The site on this target, a bacterial ABM domain-containing protein, mixes water-shy and water-loving chemistry. Valines, prolines and a phenylalanine lie among charged and polar side chains, across a helical face and its neighbouring loop and strands. A binder has to cover the greasy parts without stranding the polar ones, and here that job falls to a nanobody. All structures and outcomes below are computed, and no affinity has been measured.

Target sequence: MAILMIHDVSDGRLAEYDRVIKALEAAGQGNPPGRLSHVAARKGDGYLVVDVWESQEAFDRFGQTLVPLLEQAGGRVPTPQIHPVHNVIKGA

Starting nanobody: QVQLQESGGGLVQAGGSLRLSCVASGRLSAWSRLVWFRQAPGKERKFVAAIQFSRTEYAESVKGRFTISRDNAKNTVHLQMNSLKPEDTAVYYCHSYNLLTKEHYWGKGTQVTVSS

Here is the predicted structure of the unmutated complex.
């Protein structure tokens, strides 16, 4: 079942996000299996990440790489919100 | 669905060491908090140690003697128990709490007996 994943990181910095993205790319996980889309946006003094994943299992597998990198970048690991996907409409 | 299985318990002399293992039948989530509890006869189940990401926590009674660790490749959590005391005698339970799914899983426990 496809899932919507939301990281709402009110106390995080975009520089920390950028470091994690670079570290993921360096580990060969810039396009992890099962992630269908990834959007990061500024939100107040922090940032918001919204992903669509093809399954909970795919996201959990990615967590084995992601969690250590999040700890290294910011010293903490925000708990993401997970919701079942109802519909996805792609833009042109 | 995750099933947990403890092993490594047994009878040991005071001052000795044991290493407990808890093996999961499915993949443990990177977002899981893993905990060892223990229950002495006639007493409540009590917290011993926890690991969540790279952070560890210990009950005061075991600090410096016990070490919790996690092997993600083997889906295993360990409790290294050194300088054992008769007061450590209990059934030791492995517990997993998945922070994403909010699911709790318990093992069936392994007996540790420390003789004087």
């Amino acid at each position: 079942m496809a899932i919507l994943m939301i990281h709402d990181v009110s106390d995080g910095r975009l520089a920390e996000y950028d470091r994690v993205i670079k570290a993921l790319e360096a580990a060969g996980q810039g396009n992890p299996p099962g992630r269908l889309s990834h959007v990061a946006a500024r939100k107040g003094d922090g940032y918001l990440v919204v992903d669509v994943w093809e399954s909970q299992e795919a996201f959990d597998r990615f967590g084995q790489t992601l969690v250590p990198l999040l700890e290294q970048a910011g010293g903490r690991v925000p708990t993401p919100q997970i919701h079942p996907v109802h519909n996805v409409i792609k833009g042109a | 669905q995750v099933q947990l299985q403890e092993s490594g318990g047994g009878l040991v002399q005071a001052g000795g060491s044991l290493r407990l293992s808890c093996v999961a039948s499915g993949r443990l989530s990177a977002w899981s908090r893993l905990v060892w509890f223990r229950q002495a006869p006639g007493k409540e189940r009590k917290f011993v140690a926890a690991i969540q990401f790279s952070r560890t926590e210990y009950a005061e009674s075991v600090k410096g003697r016990f070490t919790i660790s996690r092997d993600n490749a083997k889906n295993t959590v360990h409790l290294q128990m050194n300088s054992l005391k008769p007061e450590d005698t209990a059934v030791y339970y492995c517990h997993s709490y998945n922070l994403l799914t909010k699911e709790h899983y318990w093992g069936k426990g392994t007996q540790v007996t420390v003789s004087s």

Numbering runs sequentially along each chain, with no antibody scheme. Every change is in the binder, and each variant is compared with the reference, the best design so far.

## Variant 1: A30L

The binder's Ala30, in CDR1, sits against the target's helix at Gly63, Gln64 and Val67. Checked in silico, A30L looks like a major downgrade, with no reliable pose. Glycine lets a partner approach closely, so there is probably room for a methyl group but not for leucine.

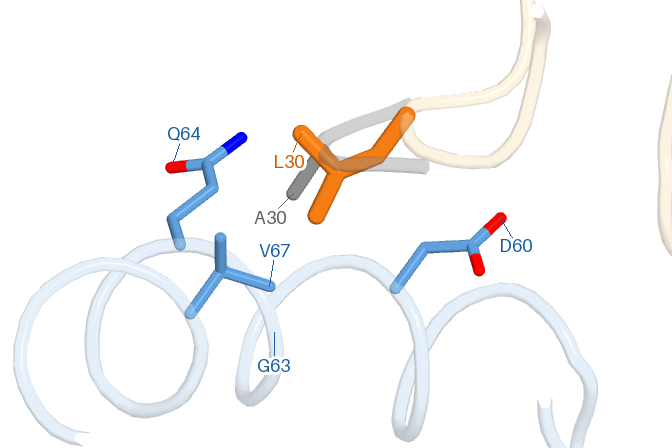
A30L near target Asp60, Gly63, Gln64 and Val67, with the old side chain gray, the new one orange and the target's residues blue. Each close-up shows one of several predicted models, with close polar atoms joined by dashes; the text goes by what most predictions agree on, which may be fewer bonds.

## Variant 2: R27K and S54E

Arg27 in CDR1 lies against the target's like-charged Arg61, and Ser54 in CDR2 hydrogen-bonds to target Glu71. Here the pair sharply lowers predicted binding. No convincing pose emerges. Glu54 would put one acid beside another while Lys27 keeps the positive charge, but their effects cannot be separated.

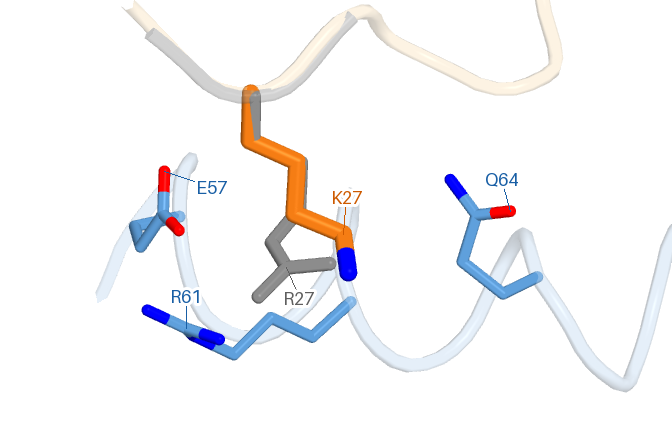
R27K, laid onto the earlier pose, with target Glu57, Arg61 and Gln64.

## Variant 3: A30E and W31K

Beside Ala30, the binder's Trp31 covers target Phe59, Val67 and Pro80. The double mutant looks like a step backward in the model. The nanobody docks differently, and neither new residue holds a steady contact. Charges presumably suit this nonpolar patch poorly.

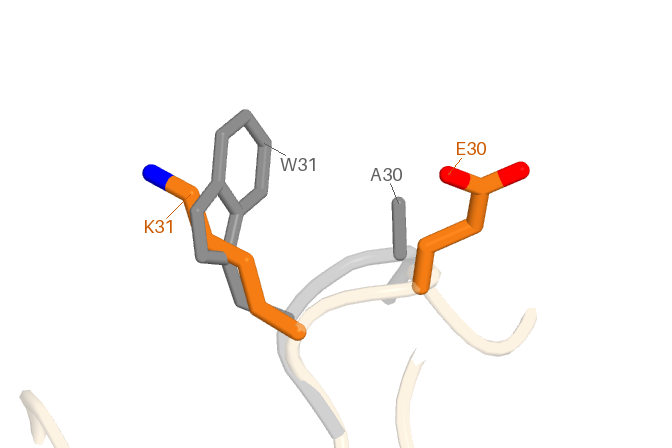
A30E and W31K, with the old binder laid onto the new pose and no target residue close enough to draw.

## Variant 4: L99Q

Leu99 in CDR3 only grazes the target's Thr79. L99Q is predicted to be a stronger binder and becomes the reference. Gln99 hydrogen-bonds to Thr79, and the binder's Trp31 gains a hydrogen bond to the backbone of target Pro78. An amide likely serves the threonine's polar chemistry better than a hydrocarbon does.

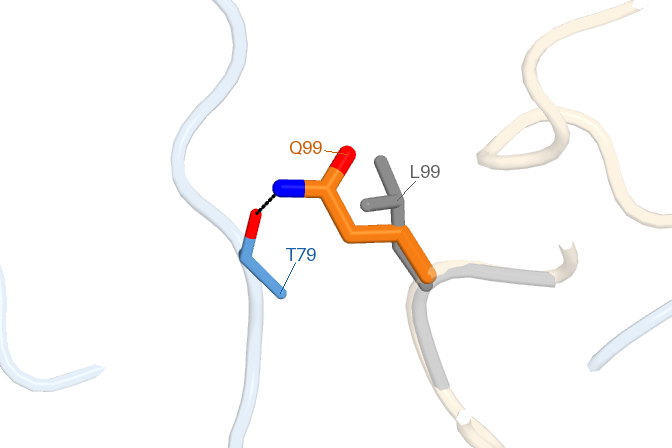
L99Q beside target Thr79.

## Variant 5: K102G and E103K

Neither Lys102 nor Glu103, both in CDR3, makes lasting contact with the target. The binder with both changes should bind about as avidly as the reference, which stays. The replacements also make no steady contact, probably explaining the indifference.

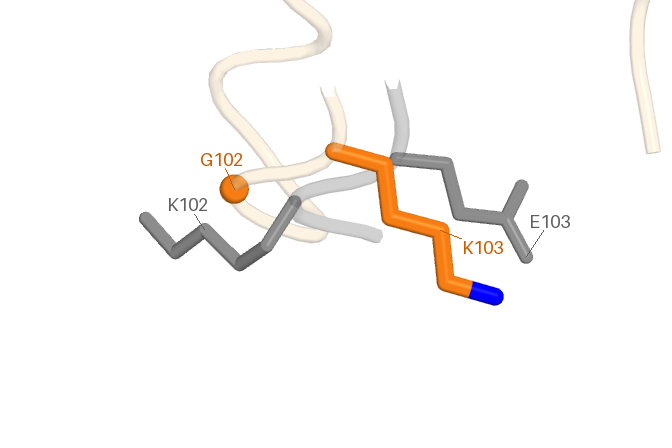
K102G and E103K, with no target residue close enough to draw.

## Variant 6: L100M

In the reference, CDR3's Leu100 rests on target Pro80. Checked in silico, L100M looks like a wash and is not kept. Methionine reaches target Phe59 and Ile82 as well, but the cost of ordering its flexible chain may cancel the benefit.

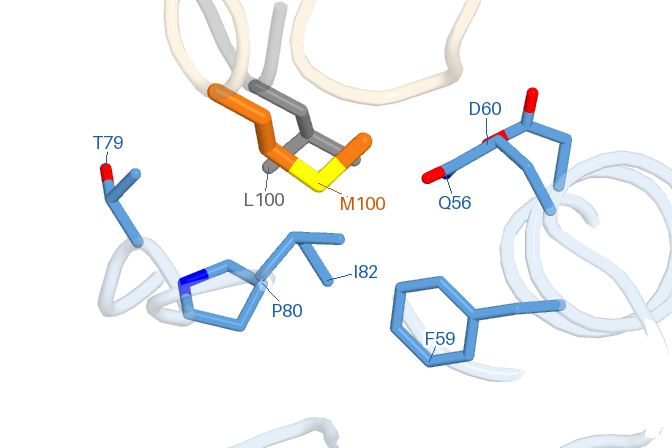
L100M among target Gln56, Phe59, Asp60, Thr79, Pro80 and Ile82.

## Variant 7: A30L and F53W

Ala30 faces the target's helix, while Phe53 in CDR2 lies across target Val67 and Val77. Here the pair greatly lowers predicted binding. The pose is unresolved, as with A30L alone, so this says little about tryptophan at 53.

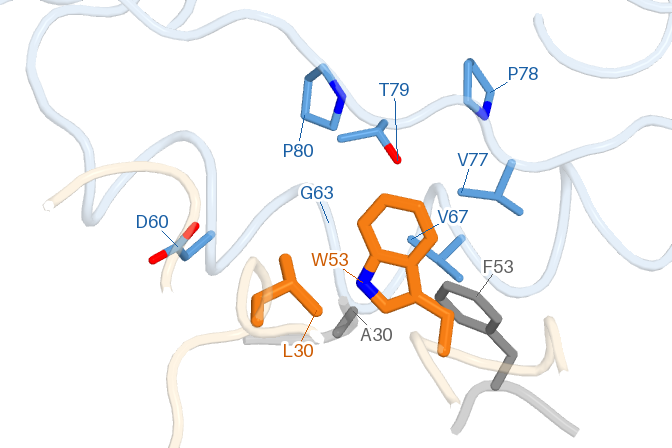
A30L and F53W with target Asp60, Gly63, Val67, Val77, Pro78, Thr79 and Pro80.

## Variant 8: L100I

This change returns to Leu100, which leans on target Pro80. The L100I mutant looks like an improvement in the model and joins L99Q in the reference. Isoleucine touches both Pro80 and Ile82 of the target. Methionine reached those too without gain, so the advantage may lie in a stiffer, branched shape.

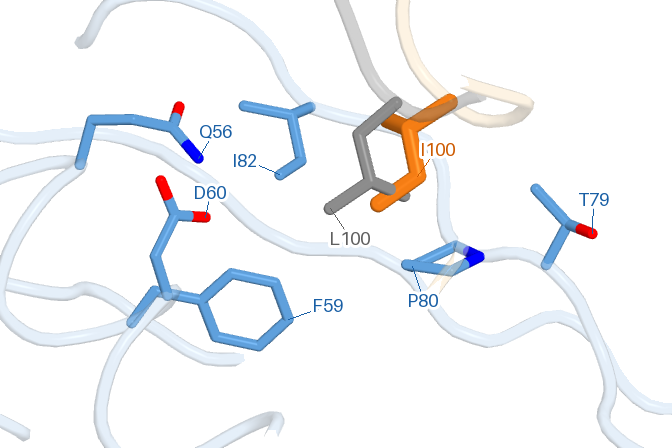
L100I among target Gln56, Phe59, Asp60, Thr79, Pro80 and Ile82.

## Variant 9: L28F and F53T

The binder's Leu28 makes a backbone hydrogen bond with target Gln64, and Phe53 covers the two target valines. This variant is predicted to be a much weaker binder. The pose shifts: Phe28 has no steady contact, Thr53 leaves Val77 and bonds to Glu71, and Trp31 loses its bond to target Pro78. The new polar contacts apparently cannot replace the original seating.

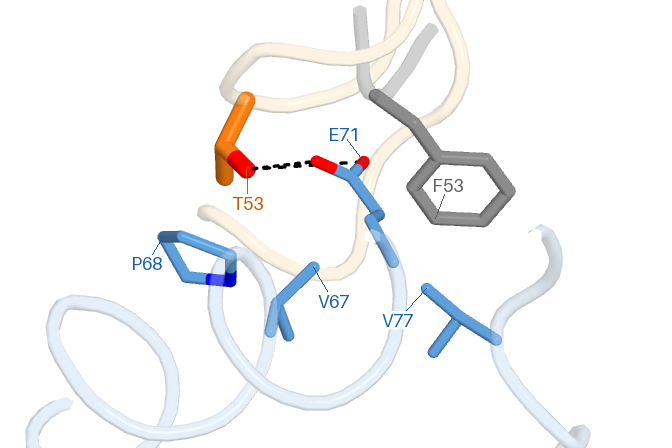
F53T with target Val67, Pro68, Glu71 and Val77.

## Variant 10: I100E

The binder's Ile100 nestles against target Pro80 and Ile82. With I100E, it should bind far less avidly than the reference. The model finds no dependable pose, likely because a carboxylate gives up water here and gets no partner in return.

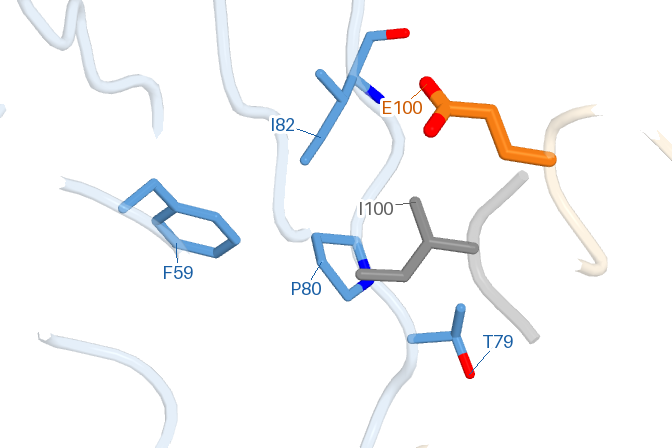
I100E, laid onto the earlier pose, with target Phe59, Thr79, Pro80 and Ile82.

## Variant 11: W31Y and I100F

Trp31 now spans target Phe59, Val67, Val77, Thr79 and Pro80 and bonds to Pro78, while Ile100 covers Pro80 and Ile82. Checked in silico, the pair looks like a severe downgrade. Tyr31 loses Val77, Thr79 and the hydrogen bond, and the binder's framework Asn72 releases target Gln64. Phe100 adds target Gln56 and Phe59. Losing the indole is a plausible cause, though neither change is isolated.

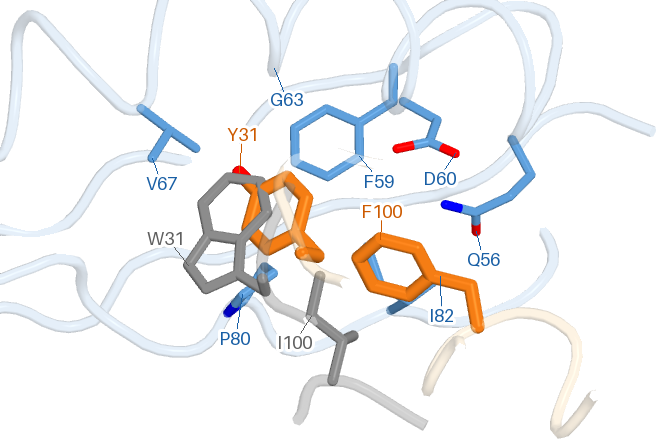
W31Y and I100F with target Gln56, Phe59, Asp60, Gly63, Val67, Pro80 and Ile82.

## Variant 12: S54N

The binder's Ser54 bonds to target Glu71 through both backbone and side chain. Here S54N lowers predicted binding. Only the backbone bond survives, and the binder's Leu28 and Ala30 lose contact with target Gln64. Serine's short hydroxyl seems better placed for the carboxylate.

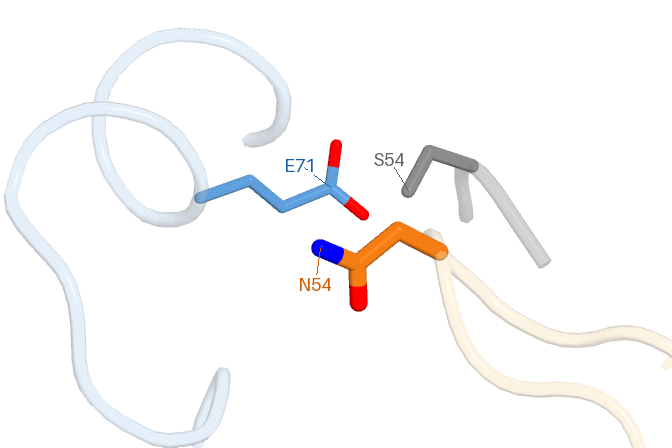
S54N beside target Glu71.

## Variant 13: Q99H

The binder's Gln99 hydrogen-bonds to target Thr79. The Q99H mutant looks like a long step backward in the model. Histidine merely brushes Thr79, suggesting that polarity is not enough without glutamine's reach and flexibility.

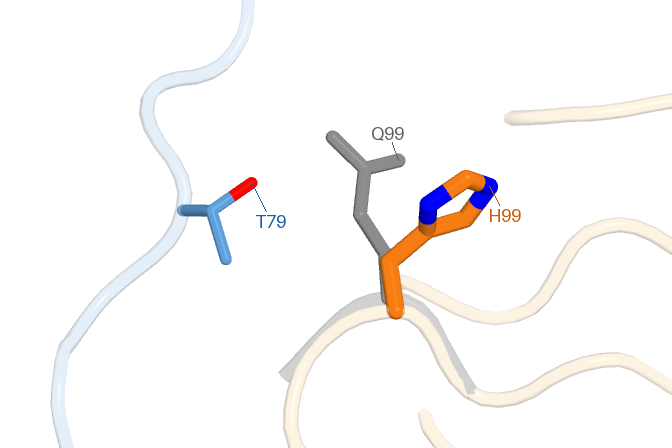
Q99H beside target Thr79.

## Variant 14: L34D and I100L

The binder's Leu34 has no steady target contact, while Ile100 touches target Pro80 and Ile82. This variant is predicted to be a weaker binder. Leu100 trades Ile82 for Phe59, and Asp34 stays off the interface. Undoing L100I could account for the loss, leaving aspartate's share unknown.

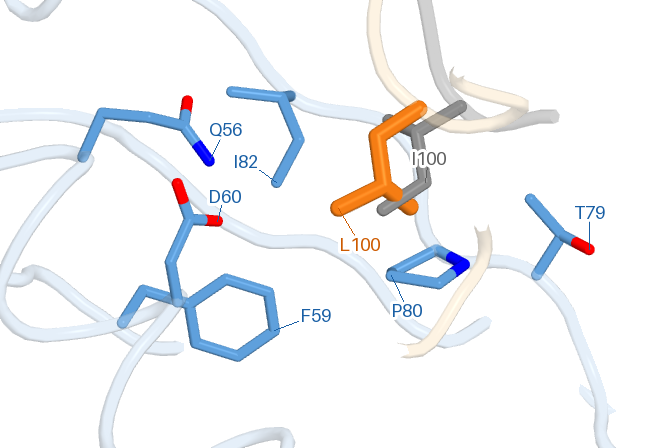
I100L among target Gln56, Phe59, Asp60, Thr79, Pro80 and Ile82.

## Variant 15: F53V

The binder's Phe53 bridges target Val67 and Val77. With F53V, it should bind far less avidly than the reference. No trustworthy pose remains. Valine is nonpolar too, but probably too short to cover both.

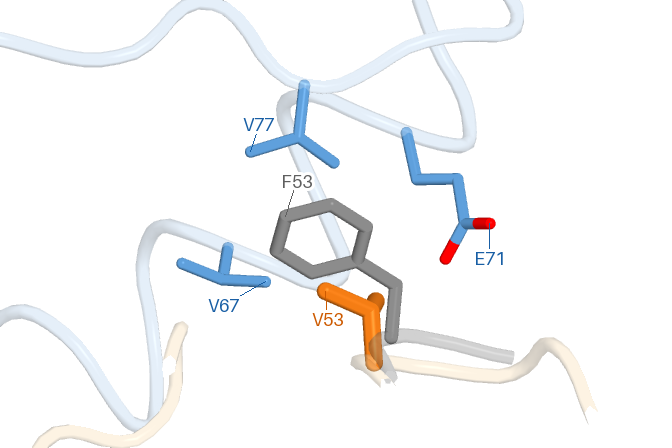
F53V, laid onto the earlier pose, with target Val67, Glu71 and Val77.

## Variant 16: R27L and F53Y

The binder's Arg27 now rests against target Asp60, and Phe53 against the valines. Checked in silico, the pair looks like an upgrade, and both changes enter the reference. Leu27 contacts target Asp60 and Arg61, Tyr53 keeps both valines, and Trp31 gains target Gly63. Removing a positive charge near Arg61 may help, but neither change can be credited alone.

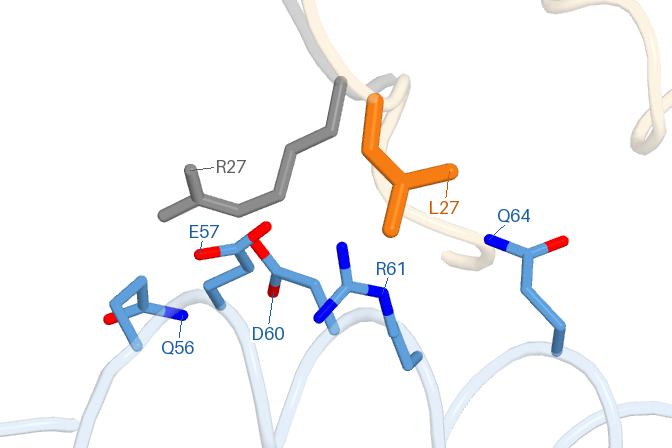
R27L with target Gln56, Glu57, Asp60, Arg61 and Gln64.

## Variant 17: S29F and Y53R

Ser29 in CDR1 skims target Gln64, and Tyr53 covers the valines. Here the pair steeply lowers predicted binding. In a shifted pose, Arg53 forms a salt bridge with target Glu71 and Phe29's backbone bonds to target Asp60. However, Leu27 loses its contacts and Leu28 its bond to Gln64. The salt bridge apparently does not pay for the rearrangement.

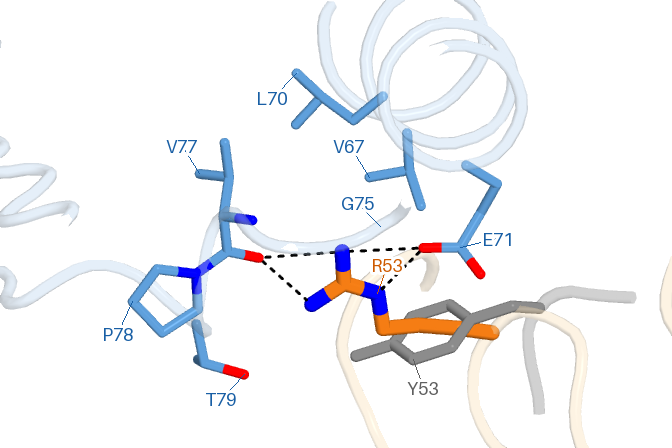
Y53R with target Val67, Leu70, Glu71, Gly75, Val77, Pro78 and Thr79.

## Variant 18: Y53E

The binder's Tyr53 lays its ring over target Val67 and Val77. The Y53E mutant looks like a large step backward in the model. Glutamate still touches both but sits close to target Glu71, and Gln99 loses its bond to target Thr79. Repulsion and the missing ring probably both contribute.

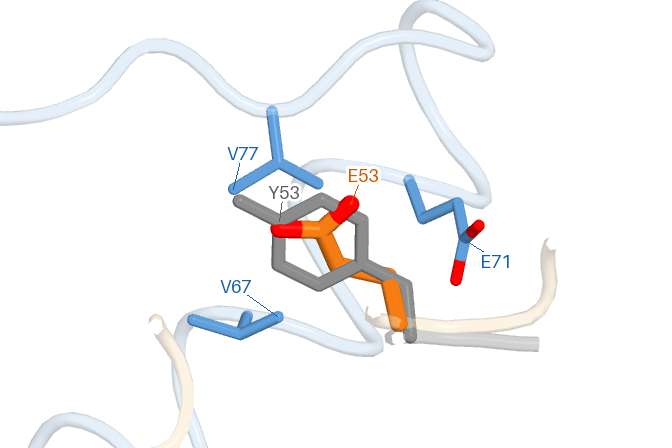
Y53E with target Val67, Glu71 and Val77.

## The resulting design

The best design carries R27L, F53Y, L99Q and L100I. It is predicted to bind far better than the starting nanobody, with a confidently modelled interface.

Final sequence: QVQLQESGGGLVQAGGSLRLSCVASGLLSAWSRLVWFRQAPGKERKFVAAIQYSRTEYAESVKGRFTISRDNAKNTVHLQMNSLKPEDTAVYYCHSYNQITKEHYWGKGTQVTVSS

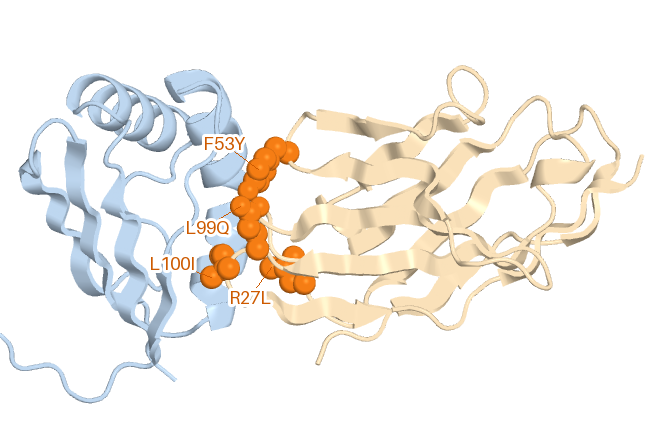
The whole final complex, with the target pale blue, the binder pale orange and the side chains that differ from the start as orange spheres.

## What this target wants

The predictions favor a nonpolar centre built on binder positions 30, 31, 53 and 100. That means a small alanine at 30 against target Gly63, and tryptophan at 31 spanning Phe59, Val67 and Pro80 while bonding to Pro78. Position 53 takes phenylalanine or tyrosine over the target's valines, and 100 takes isoleucine against Pro80 and Ile82.

Around that centre, they favor well-placed hydrogen bonds: Ser54 to target Glu71, Gln99 to target Thr79, and the Leu28 backbone and Asn72 to target Gln64. Leucine suits position 27, though it appears only together with Tyr53.

The predictions argue against bulk at 30, small side chains at 53, charges on the nonpolar patch and acids near target Glu71. Extra contacts alone do not bring a predicted gain, especially when the pose shifts to make them.